# An antibody Fv against the VlmS carrier domain

The binder covers a patch of helices and connecting loops where charged side chains sit beside exposed hydrophobic ones. This surface belongs to the carrier domain of VlmS, a nonribosomal peptide synthetase from Lecanicillium sp.

Target sequence: APTTAMEKRLQNLFCQTLMLTPEEVGVNDSFFRIGGDSIAAMKLTAVARHQNLPVSAADIFRWPRLGDLAQELEQRH

Starting Fv: VH: EVQLVQSGAEVKKPGSSVKVSCKASGGTFSGLRLSWVRQAPGQGLEWMGGIYPYLGVANYAQKFQGRVTITADESTSTAYMELSSLRSEDTAVYYCARMVGPRRKNPDLSWGQGTLVTVSS VL: NFMLTQPHSVSESPGKTVTISCTRSSGNDDDFTVYWYQQRPGSAPTTVIYRNDKRRSGVPDRFSGSIDSSSNSASLTISGLKTEDEADYYCQSNDYILSLKVFGGGTKLTVL

This is the structural model for those sequences.
């Protein structure tokens, strides 16, 4: 289960983008394995931009696991 | 579970267009990722394209790019597939389907009943 | 993108076990995800296996799916074959980068 603030933010974005509930999205889930694709990734980045979270589609492809992506984004500030 | 009900069979002339509807009921239309799949007589299943109805974003298989348009109307919970410049080889049964489901919930992976489109002179 | 290859036909006797293969032409990532559909004559397809190995509600447990990422393959196994299992079976996977869906060519299962 997500524990950090960034992990919880990404969980919400995954849920919003993939139309999933929080109990369906854990820290070890891959965006693509739970139903994501490039179209969904672009939607996620658009929603994230409105929240002032600068995540790119390339970031999602490089770190598709929620926990890995959270760690990378936390290291950036 | 969502039910997908499609419009009835059509007979079309070469060069014309056809628009097939797919109405969802018994579930949430918003957030469905719908695909259109066709099957020519005696042949296999062929993915044509799909849409996120909530977003209105569609994409298509290369073979159909430029001839197919997939749209959705959330107010009526209905998706549409329009295929233009029809040829005899477009004779097929056309299906709408939800082919990607949620990870942990009882997935809503329904297929419509199919719509026969016959293209003949 | 990639292609999915299935045998054109398979046959087996009632009560026996059959395995239908589905091989991806390229790809080496861990996100290879396969769905299986059954289509009885004159009917629309129905989903029997989703996400490699999960049975849709109402599908008998004698149907099972598996995946072998190292050989780019997936399998549908039907044990205790019954005459009502006679149908066409299609595998399908996703190209998540291009947002495309790819069907295999289908396998005609005959129960003799």
């Amino acid at each position: 289960a997500p524990t950090t603030a960034m992990e919880k933010r990404l969980q919400n974005l995954f849920c919003q983008t993939l139309m999933l509930t929080p109990e369906e999205v854990g820290v070890n889930d891959s965006f693509f394995r739970i139903g994501g694709d490039s179209i969904a990734a672009m939607k996620l980045t658009a929603v994230a931009r409105h929240q002032n979270l600068p995540v790119s589609a390339a970031d999602i492809f490089r770190w598709p696991r929620l926990g890995d992506l959270a760690q990378e984004l936390e290291q950036r500030h | 579970e969502v039910q997908l009900v499609q419009s009835g069979a059509e007979v079309k002339k070469p060069g014309s267009s056809v628009k097939v509807s797919c109405k969802a009921s018994g579930g949430t239309f918003s957030g469905l990722r719908l695909s259109w799949v066709r099957q020519a007589p005696g042949q296999g299943l062929e993915w044509m394209g799909g849409i996120y109805p909530y977003l209105g974003v569609a994409n298509y298989a290369q073979k159909f790019q430029g001839r197919v348009t997939i749209t959705a109307d959330e107010s009526t919970s209905t998706a549409y597939m329009e295929l233009s410049s029809l040829r005899s080889e477009d004779t097929a049964v056309y299906y709408c389907a939800r082919m990607v489901g949620p990870r942990r919930k009882n997935p809503d992976l329904s297929w419509g009943q199919g719509t026969l489109v016959t293209v003949s002179s | 993108n990639f292609m999915l290859t299935q045998p054109h036909s398979v046959s087996e006797s009632p009560g026996k076990t059959v395995t239908i293969s589905c091989t991806r032409s390229s790809g080496n990532d861990d996100d290879f995800t396969v769905y299986w559909y059954q289509q009885r004559p004159g009917s629309a397809p129905t989903t029997v296996i989703y996400r490699n190995d999960k049975r849709r509600s109402g599908v008998p447990d004698r149907f099972s799916g598996s995946i072998d990422s190292s050989s780019n393959s997936a399998s549908l196994t039907i044990s205790g074959l019954k005459t009502e299992d006679e149908a066409d079976y299609y595998c399908q996977s996703n190209d998540y980068i291009l947002s495309l869906k790819v069907f295999g060519g289908g396998t005609k299962l005959t129960v003799l």

All structures and binding outcomes here come from computational prediction, not measurement. Binder residues are marked VH or VL, unmarked residues are the target's, and numbering is sequential along each chain. Each variant is built on and compared with the incumbent, the best design so far.

## Around Asp37, Ser38 and Ile39

Are VH Y54R, VL D31S and VL I97F together positive, negative or null for affinity? Negative, the prediction says. In the incumbent, VH Tyr54 grazes Lys43, VL Asp31 forms a salt bridge with Arg33, and VL Ile97 rests against Phe61. Serine gives up the charge pairing, which may matter, but the variant has no reliable pose to confirm it.

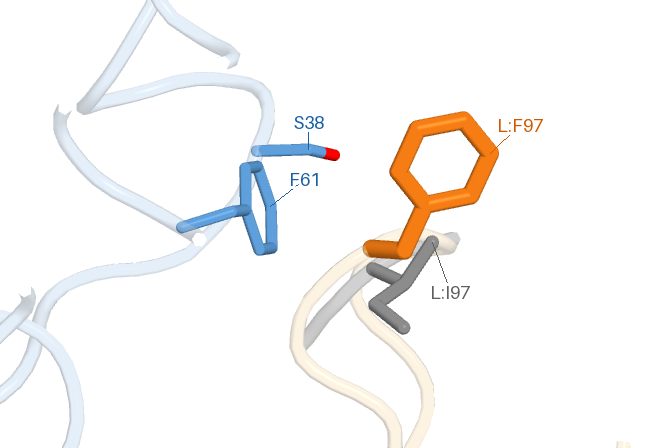
VL I97F beside Ser38 and Phe61, with the old side chain gray, the new one orange and target residues blue. Each close-up shows one of several predicted models, with close polar atoms joined by dashes; the description keeps to bonds found in a majority of the models.

True or false: VH Y52W, VH K105H and VL S99Y would favor binding? False; they are predicted to disfavor it strongly. VH Tyr52 and VL Ser99 both meet Asp37 and Ile39, while VH Lys105 has no steady partner. The new contacts are uncertain, but larger rings could crowd this shared site.

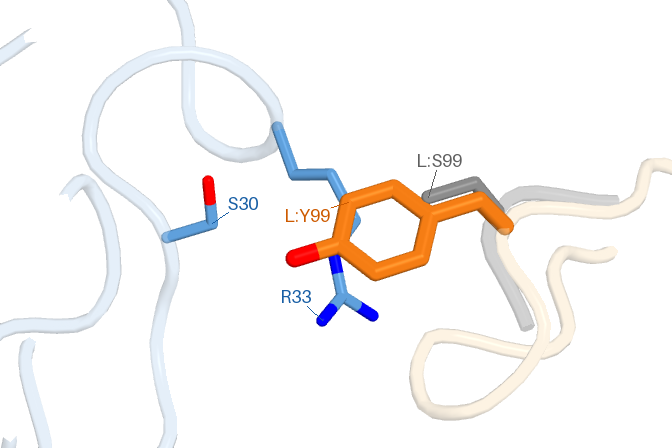
VL S99Y with Ser30 and Arg33, the incumbent overlaid on the variant's pose.

What is the binding outcome of VH G31S, VH Y52K and VL I97F? A large predicted reduction. VH Gly31 only brushes Met19, whereas VH Tyr52 hydrogen-bonds to Asp37 and lies against Ile39. Lysine complements the aspartate's charge but may replace the ring poorly, though no dependable pose emerges.

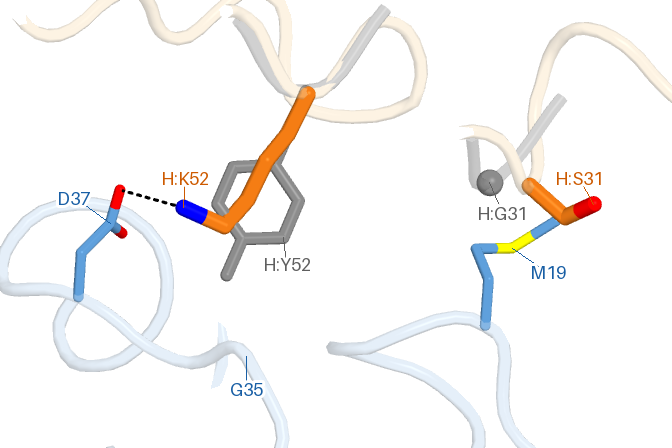
VH Y52K and VH G31S in overlay, with Met19, Gly35 and Asp37.

Do VL D30E, VL L98Y and VL S99E do anything to binding at all? Yes, they greatly weaken it in the model. The incumbent has a backbone hydrogen bond from VL Asp30 to Arg33, and VL Leu98 skims Ser38. The variant's placement is unresolved, but glutamate replacing VL Ser99 would plausibly bring bulk and like charge up against Asp37.

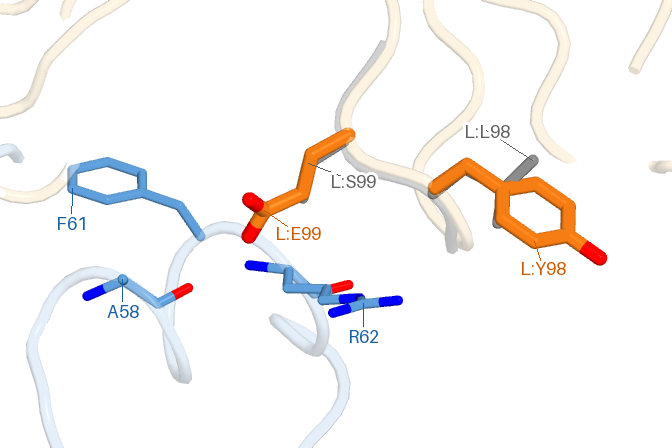
VL S99E and VL L98Y in overlay, with Ala58, Phe61 and Arg62.

## The charged rim

How does the variant with VH L55E, VH N59F and VH R103M bind compared with the incumbent? Far more weakly, by prediction. It alters the packing of VH Leu55 against Lys43 and VH Asn59 against Ile39, and removes the charge pairing VH Arg103 with Asp29. Without a trustworthy pose, the cause stays open.

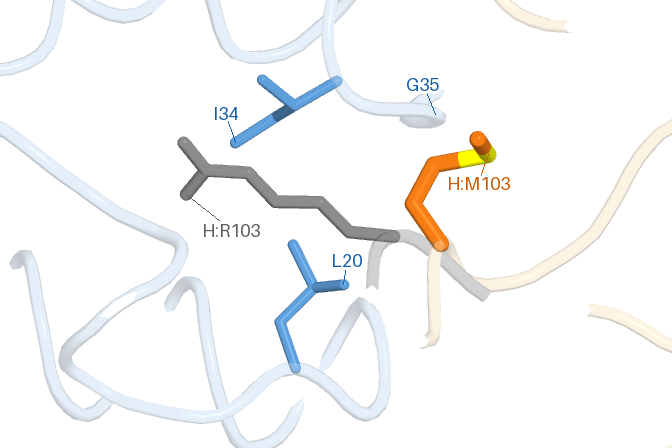
VH R103M in overlay, with Leu20, Ile34 and Gly35.

Does VH R104K with VL D31Y improve binding, or is it a liability? Neither; predicted binding is about the same. The lysine stays against Glu24 and adds hydrogen bonds there and to the Glu23 backbone. The tyrosine keeps Phe32 but trades the Arg33 salt bridge for packing against Pro64, while VL Ile97 loses Phe61. Gains and losses may cancel, and the starting design remains the incumbent.

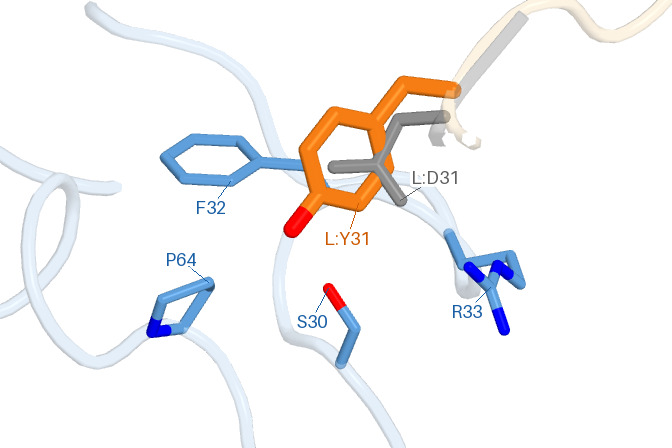
VL D31Y among Ser30, Phe32, Arg33 and Pro64.

## The CDR3 loops and their neighbors

Are VH G31T, VH P102G and VL S99A positive, negative or null for affinity? Strongly positive, as computed, and all three are carried forward. VL Ala99 still nestles against Asp37 and Ile39 but drops serine's hydrogen bonds to Ser38 and Ile39. A methyl group may suit this snug spot because burying a hydroxyl costs its bonds to water.

VH Thr31 still only brushes Met19, VH Gly102 adds a faint touch on Ile34, and VL Asp31 gains packing against Arg33. No substitution can be credited alone.

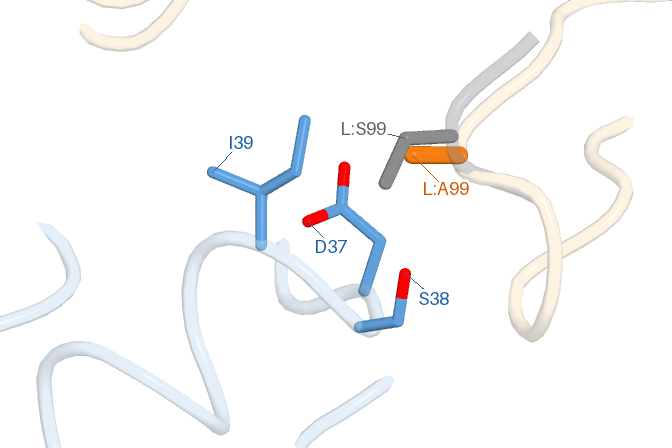
VL S99A beside Asp37, Ser38 and Ile39.

True or false: relative to the new incumbent, VH G102A with VL D31G would favor binding? False; the pair is expected to disfavor it. The alanine reaches Met19, but glycine erases every contact VL Asp31 makes with Ser30, Phe32 and Arg33. A new salt bridge from VL Asp30 to Arg33 apparently fails to compensate.

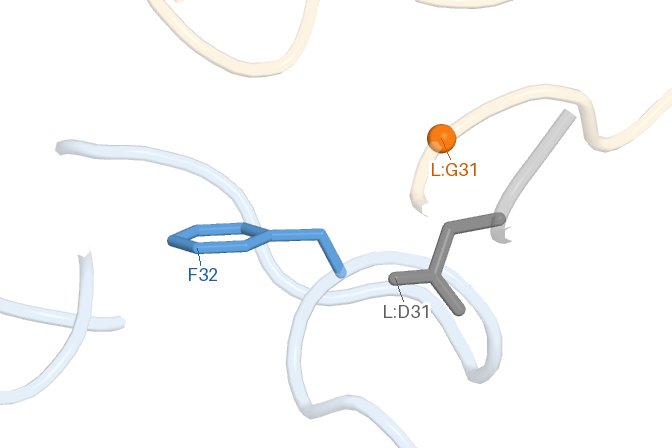
VL D31G in overlay, with Phe32.

## CDR-H2 and the light-chain loops

What happens to binding with VH Y54K and VL N52T? A predicted reduction. In this incumbent, VH Tyr54 hydrogen-bonds to the Thr17 backbone and leans on Met19, whereas lysine merely grazes Met19. VL position 52 has no steady contact either way, so losing the tyrosine is the likelier cause.

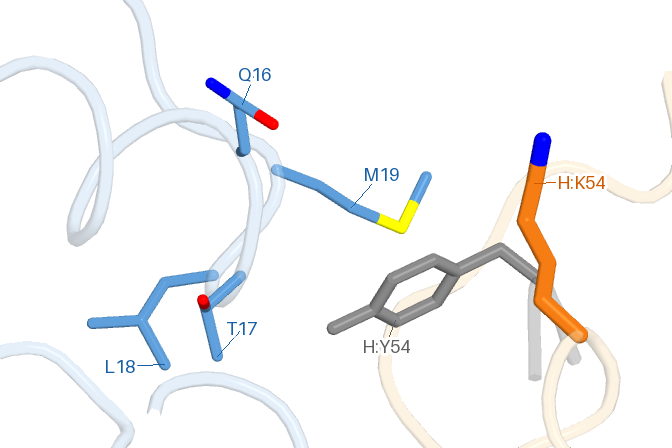
VH Y54K near Gln16, Thr17, Leu18 and Met19.

Do VH Y54F and VL D30E affect binding at all? Yes, they weaken it in the model. The glutamate preserves the backbone bond to Arg33, but the phenylalanine holds neither Thr17 nor Met19, and VH Leu32 slips off Leu18 and Gly35. The tyrosine hydroxyl may help seat the ring.

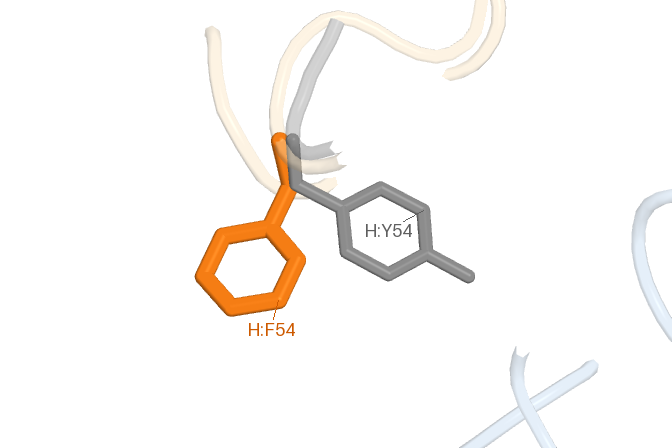
VH Y54F, with the incumbent overlaid on the variant's pose.

How does the variant with VH Y52I, VH Y54P and VL D31G compare with the incumbent? It is predicted to bind far more weakly. No reliable pose remains, plausibly because the side chains holding Asp37, Thr17 and Arg33 vanish together. Proline could also distort CDR-H2.

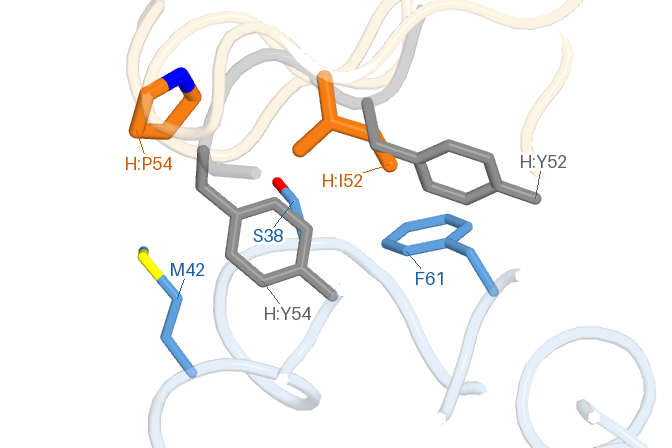
VH Y54P and VH Y52I in overlay, with Ser38, Met42 and Phe61.

Do VH Y52R, VH R104Y and VL F32Y improve binding, or are they a liability? They are a large predicted liability. VH Arg52 forms a salt bridge with Asp37 and keeps Ile39, VH Tyr104 swaps packing for a backbone bond at Glu24, and VL position 32 stays uninvolved. However, VH Leu32 loses Leu18 and Gly35, and VH Tyr54 loses Thr17. The new charge pair may not repay that disturbance.

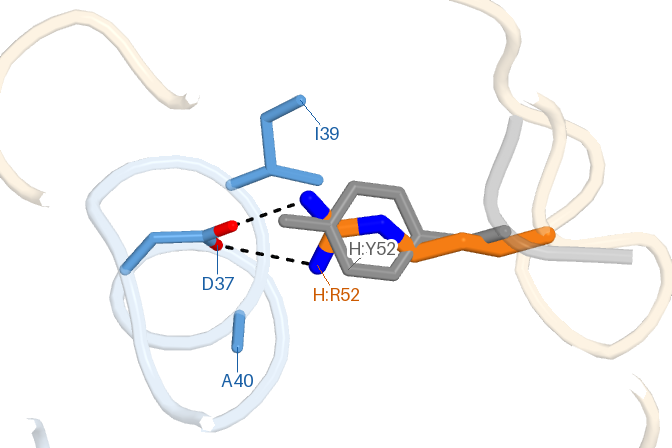
VH Y52R beside Asp37, Ile39 and Ala40.

Are VH L32V, VL T33I and VL Y96F positive, negative or null for affinity? Strongly negative, by prediction. VL Phe96 retains Phe32 and the backbone bond to Ser38, but the shorter VH Val32 no longer reaches Leu18 or Gly35. VL Ile33 presses on Arg33, while VL Asp31 loses its packing and its Ser30 bond. Either set of losses could be responsible.

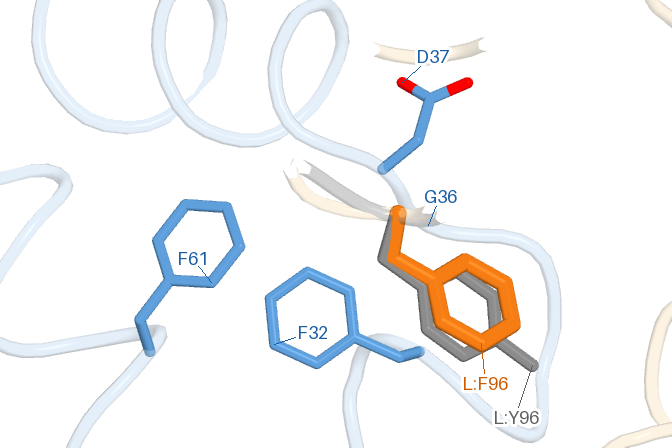
VL Y96F among Phe32, Gly36, Asp37 and Phe61.

True or false: VH L55F with VL I97F would favor binding? True, according to the model, and both join the incumbent. Where leucine meets only Lys43, VH Phe55 also covers Thr17 and Ala40, and VL Phe97 keeps Ser38 and Phe61. Broader packing seems to outweigh VH Tyr54 losing its Thr17 bond and VH Leu32 losing Gly35. Neither substitution is tested alone, though the earlier setbacks involving VL I97F may reflect its companions.

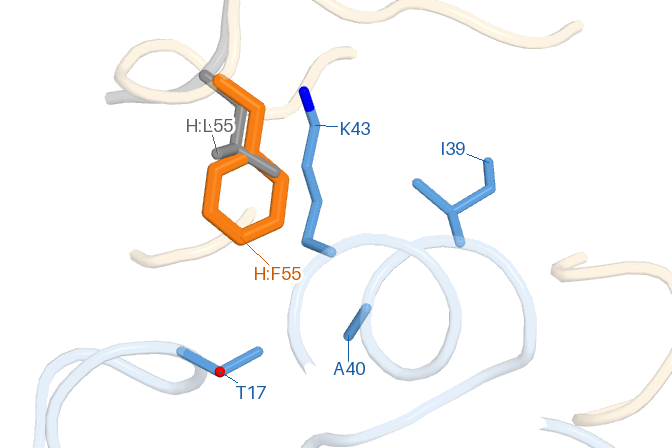
VH L55F among Thr17, Ile39, Ala40 and Lys43.

## The loops facing Glu24, Arg33 and Lys43

What is the binding outcome of VH G56D, VH K105G and VL D31N? A large predicted reduction. Neither VH position has a steady contact in the incumbent, and the new pose is uncertain. Asparagine cannot keep the Arg33 salt bridge, and replacing glycine may strain CDR-H2.

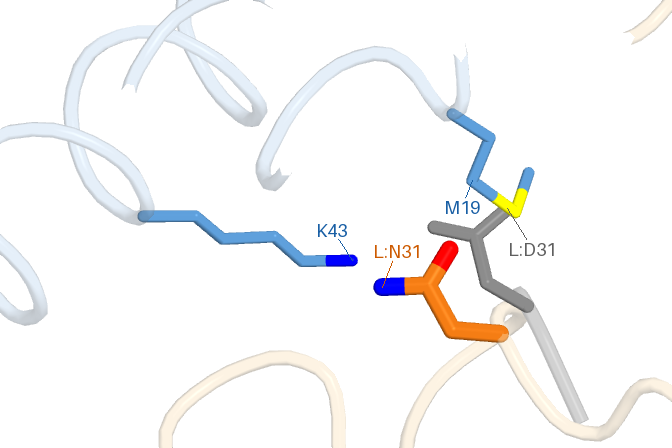
VL D31N in overlay, with Met19 and Lys43.

Do VH F55D, VH R103K and VL D30W change binding at all? Yes, predicted binding falls sharply, with no dependable pose. Aspartate probably cannot replace the broad packing of VH Phe55, even with Lys43 nearby. The contacts of VH Arg103 with Glu24 and VL Asp30 with Arg33 may suffer too.

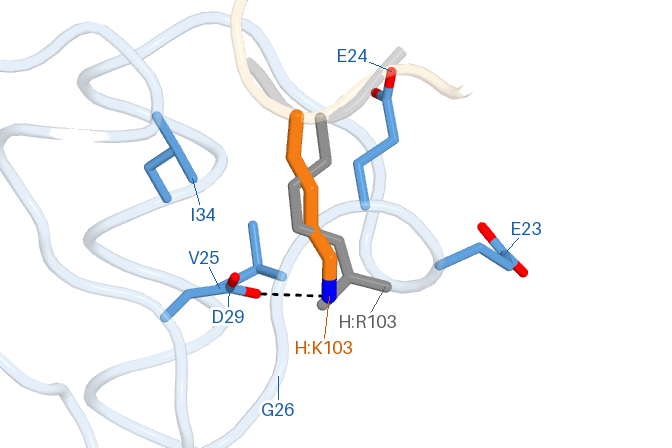
VH R103K near Glu23, Glu24, Asp29 and Ile34.

## The whole interface

The best design carries VH G31T, VH L55F, VH P102G, VL I97F and VL S99A, and is predicted to bind far better than the start.

Final Fv: VH: EVQLVQSGAEVKKPGSSVKVSCKASGGTFSTLRLSWVRQAPGQGLEWMGGIYPYFGVANYAQKFQGRVTITADESTSTAYMELSSLRSEDTAVYYCARMVGGRRKNPDLSWGQGTLVTVSS VL: NFMLTQPHSVSESPGKTVTISCTRSSGNDDDFTVYWYQQRPGSAPTTVIYRNDKRRSGVPDRFSGSIDSSSNSASLTISGLKTEDEADYYCQSNDYFLALKVFGGGTKLTVL

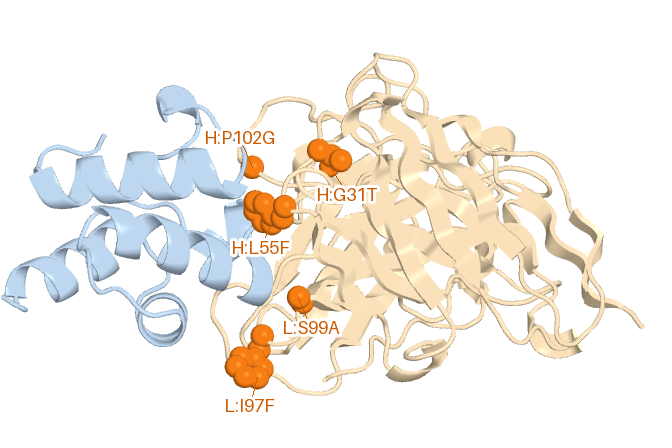
The final complex, with the target pale blue, the binder pale orange and side chains that differ from the start as orange spheres.

Around Asp37, Ser38 and Ile39, the predictions favor VH Tyr52 and a small residue such as VL Ala99, supported by a salt bridge from VH Arg33 to Asp37. On the flanks they favor hydrophobic reach: VH Leu32 on Leu18, VH Tyr54 on Met19, VH Phe55 across Thr17, Ala40 and Lys43, and VL Tyr96 and VL Phe97 on Phe32 and Phe61. VL Asp31 suits Arg33, although one variant with tyrosine there holds level.

The predictions disfavor variants that enlarge VL position 99, replace VH Tyr52 or VH Tyr54, shorten VH Leu32 or VL Asp31, or put an acid at VH position 55. Since every variant combines substitutions, these preferences remain inferences.